# Designing a minibinder for a SnoaL-like domain-containing protein

The target is a SnoaL-like domain-containing protein: MTDDTEIRAVIDRWIASIQACDLDGVTAAHTEDIVLFDVPIPYDGLRGIEQYRASWPDLFAYLRSGAVLELVELDVTAGDTVAFARGLMRLGTPEDIAADPDKRLRTTIGLRKVGGEWLIAHEHHSLPQT

The starting minibinder: SIFEEIEKAAKKKGLDVTLDENHYVEEDGKLYFFPKDERGWPIVVIYDKKTKEVTVKYLLGANEFQ

Predicted starting complex, target first:
């Protein structure tokens, strides 16, 4: 299995865990020192797996309300021990997505190879401003 | 009603929306509503049934509404 294929599998499992509201599956894909830059505070991002884990309940409630998270595009650039990926996703109910199918959640993902395993070490999420 | 009370609290924080009484999640003693802003991005409105506190924020966006 190539590094590209392995990294894509890690990201696919992470997304599947999100859709399943499986918090252990979501955090398992990540390093202990994960840094998340999302739009909300704190200004310096969420740092460490415990803060990362604590950030998910609100999104899980949204998914349980009928929202889905769909991967539209994933581009992976892999080195030997570090990699990054650029993701385009859709997030919303099927009705919301159908009403505005061009809307995107943009994600940049940094990965490190730790003990022979690719893990997500950084996420940066943004919504296009219109 | 409880929904009208939550709407009033959200309006005080700058969010003037009608909550969907048929599309919310109850979990861990909290009610979650997901209204949209004018661009269609989800906002979460959280009502804590124990404390009666209302939190309003973009789900993937800016800080809590003041």
């Amino acid at each position: 299995m190539t590094d590209d294929t392995e990294i894509r599998a890690v990201i696919d499992r992470w997304i599947a865990s999100i859709q399943a509201c499986d918090l252990d599956g979501v955090t398992a894909a990540h390093t202990e020192d994960i840094v998340l830059f999302d739009v909300p505070i704190p200004y310096d991002g969420l740092r460490g797996i415990e803060q990362y884990r604590a950030s998910w309940p609100d999104l899980f409630a949204y998914l349980r309300s009928g929202a889905v998270l769909e991967l539209v595009e994933l581009d992976v650039t892999a080195g030997d021990t570090v990699a990054f990926a650029r993701g385009l996703m859709r997030l919303g109910t099927p009705e919301d997505i159908a009403a505005d199918p061009d809307k995107r959640l943009r994600t940049t993902i940094g990965l490190r190879k730790v003990g022979g395993e690719w893990l997500i070490a950084h996420e940066h999420h943004s919504l296009p401003q219109t | 009603s409880i929904f009208e009370e939550i709407e009033k609290a959200a309006k005080k924080k700058g969010l003037d929306v009608t909550l969907d009484e048929n599309h919310y999640v109850e979990e861990d003693g909290k009610l979650y509503f997901f209204p949209k802003d004018e661009r269609g991005w989800p906002i979460v409105v959280i009502y804590d049934k124990k404390t009666k506190e209302v939190t309003v924020k973009y789900l993937l966006g800016a800080n809590e509404f003041q």

All structures and changes in binding described here come from computation, not measurement.

## F34I+P42L

What happens when the binder takes on F34I+P42L? Predicted binding is reduced. In the starting design, loop residue F34 rests against the target's A61, Y62 and S65, and P42 meets the same tyrosine. The mutant cannot be placed reliably, so its contacts are unknown, and either mutation could be responsible.

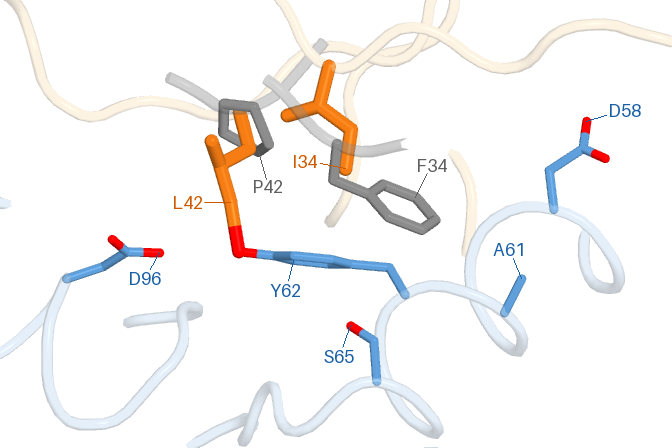
F34I+P42L near the target's A61, Y62 and S65, with old side chains in gray, new ones in orange and target residues in blue. Dashes in these pictures mark polar contacts in a single prediction; the text follows the consensus of the predictions, so the two can differ.

## R39K+L59S

How does R39K+L59S compare with the start? It is expected to be a weaker binder. The original R39 makes a backbone hydrogen bond to target K103, while the binder's L59 lies against target D58, L59 and Y62. The new binding position is uncertain, but small, polar serine may leave that largely greasy patch uncovered.

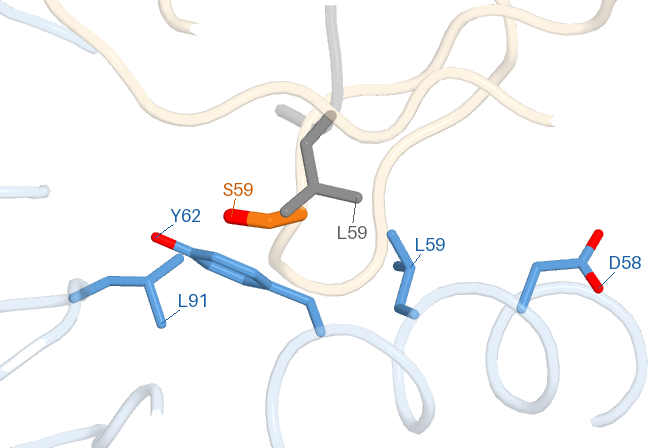
L59S beside the target's D58, L59 and Y62.

## A62N+N63Y

What about the loop pair A62N+N63Y? Predicted binding is essentially unchanged. Binder A62 only grazes target P40, and N63 hydrogen-bonds to the backbone of target I41. With no dependable model of the new complex, we cannot tell what replaces these contacts.

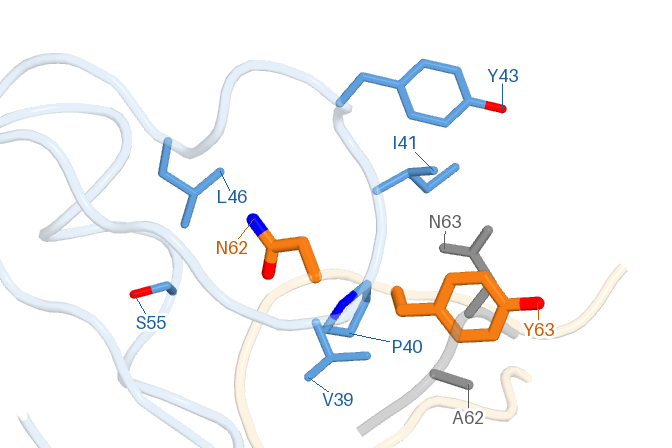
A62N+N63Y near the target's P40, I41 and Y43.

## P42V

What does P42V do? It is predicted to improve binding, and becomes the best design so far. Like proline, valine offers a compact hydrocarbon surface to target Y62. Elsewhere, binder E64 settles against target I41, while binder W41 loses target K103 and L127. Valine may let the loop sit more comfortably, though this exchange of contacts does not clearly explain the gain.

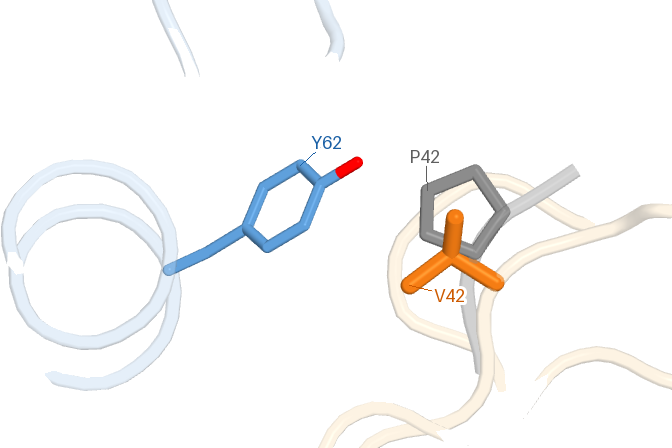
P42V next to the target's Y62.

## K36R+Y58K

With V42 in place, how does K36R+Y58K fare? It is predicted to bind worse. Arginine keeps the loop lysine's salt bridge to target D96, and strand position 58 skims target P40 with either side chain. Binder Y32 and G40 gain hydrogen bonds to target D58 and K103 respectively, while E64 leaves target I41. These shifts offer no obvious cause.

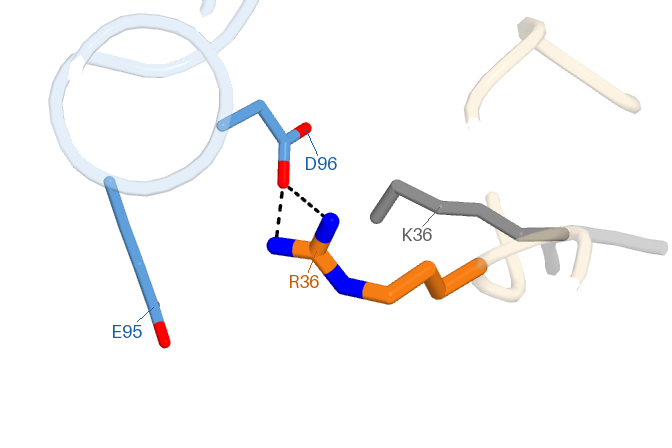
K36R by the target's E95 and D96.

## E64D

Does the shorter acid of E64D make a difference? Predicted binding stays about the same, so E64 remains. Glutamate leans on target I41, whereas aspartate hardly reaches it, suggesting that this contact contributes little.

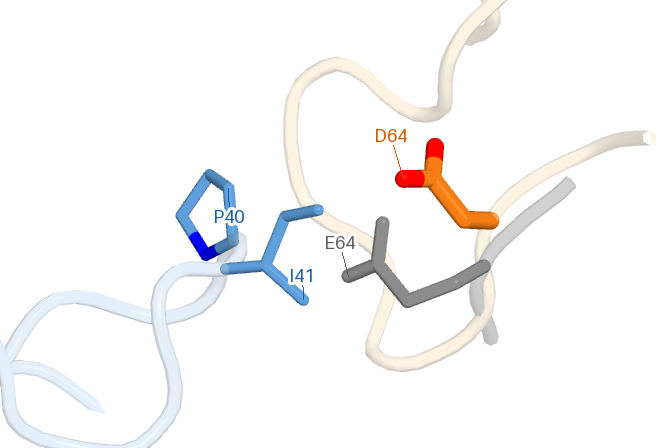
E64D near the target's P40 and I41.

## F34I

What does F34I do alone? Predicted binding is much weaker. Phenylalanine covers A61, Y62 and S65 on a target helix, and the isoleucine version has no trustworthy placement. Both side chains are hydrophobic, so the site probably needs the ring's reach and flat shape.

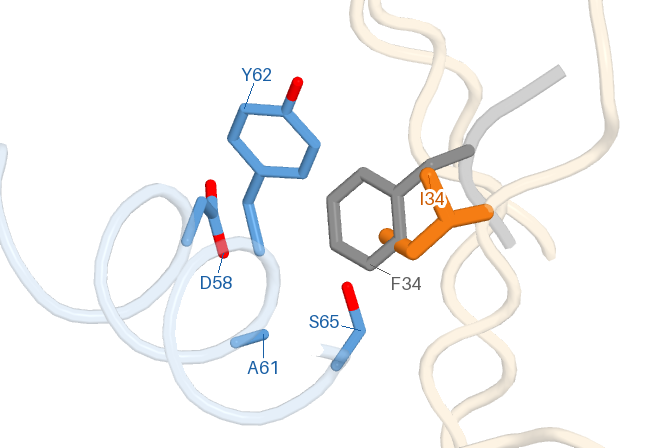
F34I facing the target's A61, Y62 and S65.

## Y32R+F34W

And the combination Y32R+F34W? It is predicted to impair binding severely. The binder's Y32, on a strand, normally joins F34 against target A61, and the model cannot settle where the mutant sits. Tryptophan may be too bulky, or charged arginine may be a poor cover for alanine; the pair does not separate these possibilities.

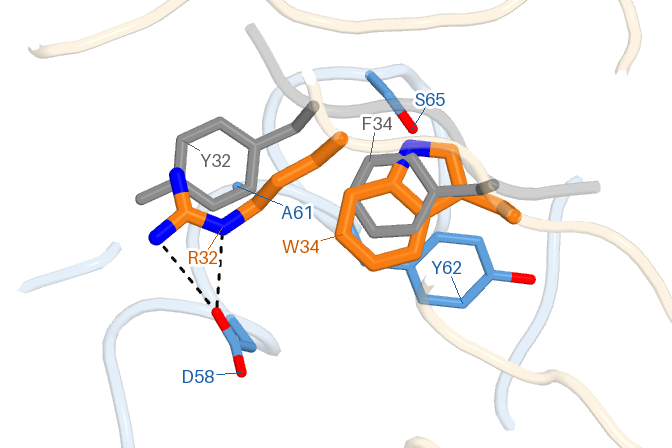
Y32R+F34W alongside the target's D58, A61, Y62 and S65.

## K36T+L59F

Where does K36T+L59F lead? Predicted binding is sharply reduced, and the complex is poorly defined. Neutral threonine cannot reproduce K36's salt bridge to target D96, and phenylalanine may crowd the space that the binder's leucine fills beside target D58, L59 and Y62. Either or both could matter.

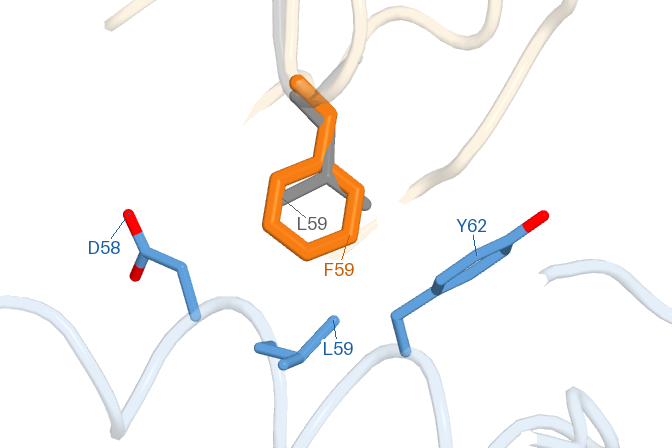
L59F near the target's D58, L59 and Y62.

## K36Y+E64W

How do the two aromatics of K36Y+E64W perform? This design is expected to be a weaker binder. Y36 trades the salt bridge for packing against target D96 and hydrogen bonds to both D96 and target Y62. W64 still contacts target I41, and binder W41 regains target L127. Perhaps these additions cannot repay the lost charge pairing.

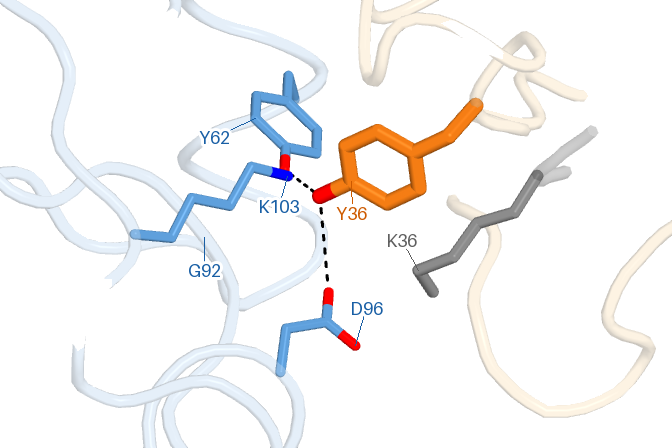
K36Y among the target's Y62, D96 and K103.

## Y32Q+F34L

What follows from Y32Q+F34L? Predicted binding falls steeply. The mutations remove both binder rings that lie over target A61, including the one that also meets target Y62 and S65. The resulting arrangement is uncertain, but glutamine and leucine plausibly cover this helix less well.

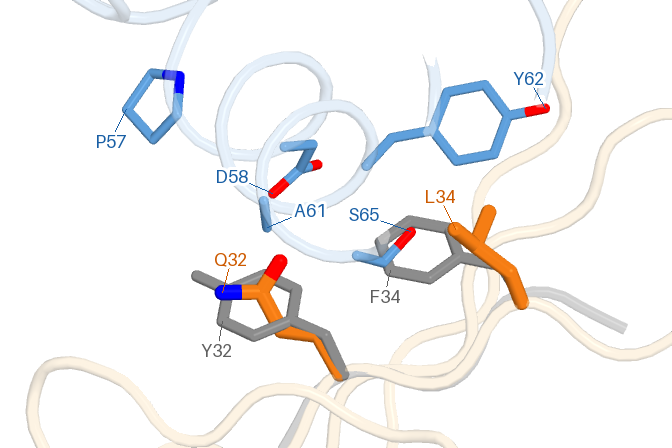
Y32Q+F34L, laid onto the earlier design's pose, by the target's A61, Y62 and S65.

## F34I+Y58W

Does F34I behave differently as part of F34I+Y58W? The pair is also predicted to bind far worse, with no reliable placement. Binder Y58 only brushes target P40, and tryptophan there evidently does not make up for removing F34 from the target helix.

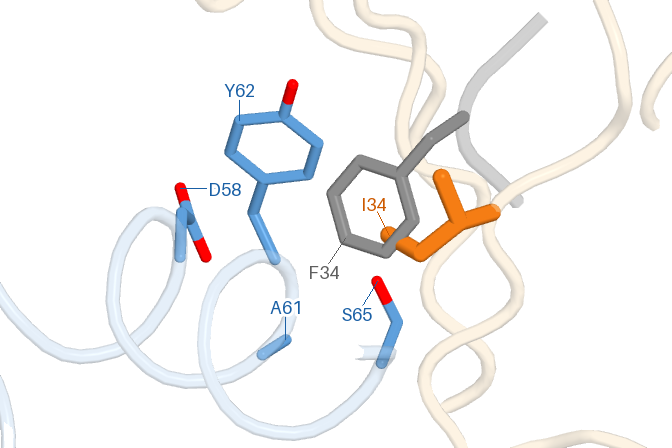
F34I beside the target's D58, A61, Y62 and S65.

## F34L

What about F34L by itself? It is expected to be a much weaker binder, again with an unresolved position on the target. Leucine branches farther from the backbone than isoleucine, yet neither substitutes for phenylalanine against target A61, Y62 and S65. That strengthens the case for the ring itself.

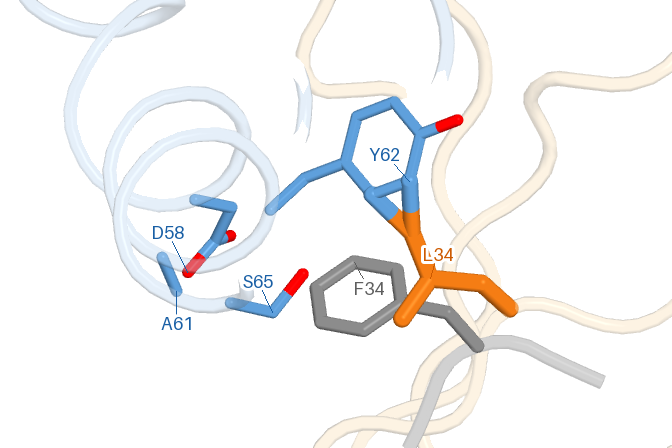
F34L opposite the target's A61, Y62 and S65.

## V25G+K36Y

How does V25G+K36Y turn out? Predicted binding is weaker. On the binder's first strand, V25 nestles against target R64 and S65, whereas glycine just grazes S65. Y36 again swaps the salt bridge for neutral contacts with target Y62 and D96.

The binder shifts: its G40 hydrogen-bonds to target K103, W41 reaches target V39 and L127, and E64 leaves target I41. The lost valine packing and salt bridge may outweigh the additions.

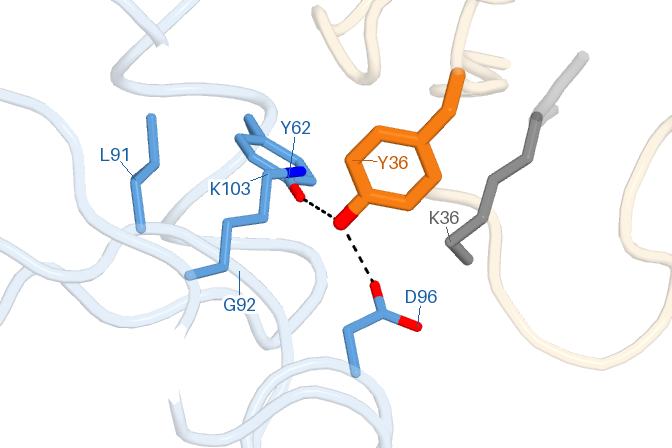
K36Y with the target's Y62, L91, D96 and K103.

## E27Q+L60F

What is the effect of E27Q+L60F? Predicted binding is greatly improved, making this the best design so far. Strand residue E27 had a salt bridge to target R64. Glutamine hydrogen-bonds to that arginine, rests on target A61 and also bonds to the backbone of target P57, as its amide can donate a hydrogen bond where glutamate cannot. In the loop, L60 touched target L91, while the larger F60 spans target Y62, L91 and L127.

Binder V25 also gains target A61, and Y32 hydrogen-bonds to target D58, while binder L59 and E64 lose target D58 and I41 respectively. Both the amide and the fuller hydrophobic packing could contribute, but neither is tested alone.

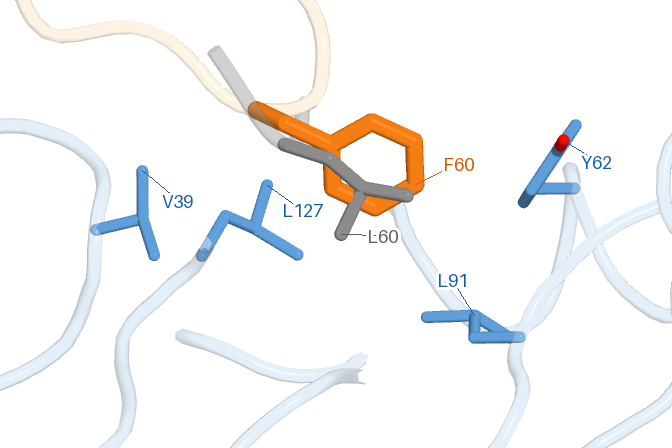
L60F amid the target's V39, Y62, L91 and L127.

## K50D+A62E

Building on Q27 and F60, what does K50D+A62E do? It is predicted to bind better and takes over as the best design so far. Loop position 50 has no lasting target contact before or after. A62 lightly touched target V39, P40 and I41, whereas E62 brushes target Y43. Binder F60 now also meets target L59, which may help, though the mutated residues' own contacts explain little.

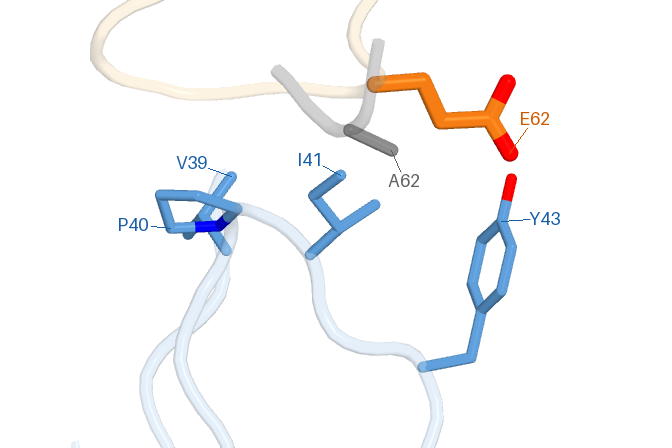
A62E near the target's V39, P40, I41 and Y43.

## E26V+N63M

What comes of E26V+N63M? It is predicted to impair binding greatly. Strand position 26 makes no consistent target contact either way. N63's light touch on target I41 disappears with methionine, and binder F60 loses target L59. These small changes do not readily account for so large a drop.

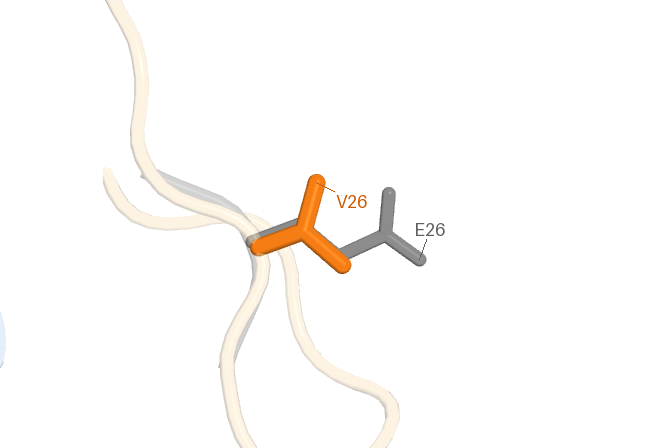
E26V, with no target residue close enough to be drawn.

## The final design

The best design overall carries E27Q+P42V+K50D+L60F+A62E. It is predicted to bind far better than the start, with a confidently modelled interface.

Its sequence: SIFEEIEKAAKKKGLDVTLDENHYVEQDGKLYFFPKDERGWVIVVIYDKDTKEVTVKYLFGENEFQ

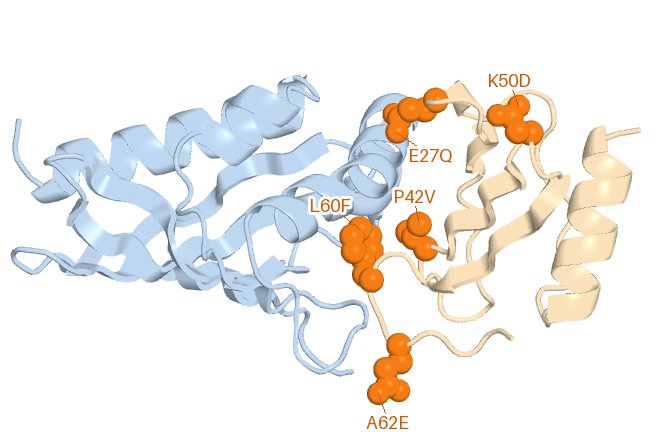
The final complex, with the target in pale blue, the binder in pale orange and side chains that differ from the start as orange spheres.

## What this target wants

The predictions favor a binder that covers the target helix from P57 to S65. The clearest preference is phenylalanine at binder position 34, against target A61, Y62 and S65. Compact hydrophobic side chains at binder positions 42 (valine) and 59 (leucine) flank target Y62, and the ring of F60 extends that cover to target L59, L91 and L127.

Along the helix, binder V25 and Y32 supply more packing, while hydrogen bonds link Q27 to target P57 and R64, Y32 to target D58, and H23 to the backbone of target S65. Lysines at binder positions 36 and 57 pair with target D96 and D58. Q27 and F60 are supported only as a pair, as are D50 and E62.

Above all, the predictions argue against isoleucine or leucine at position 34. Replacing V25, Y32, K36 or the binder's L59 also accompanies weaker predicted binding, though always alongside another mutation. Extra contacts do not guarantee a gain, and even residues at the margins deserve care, as E26V+N63M shows.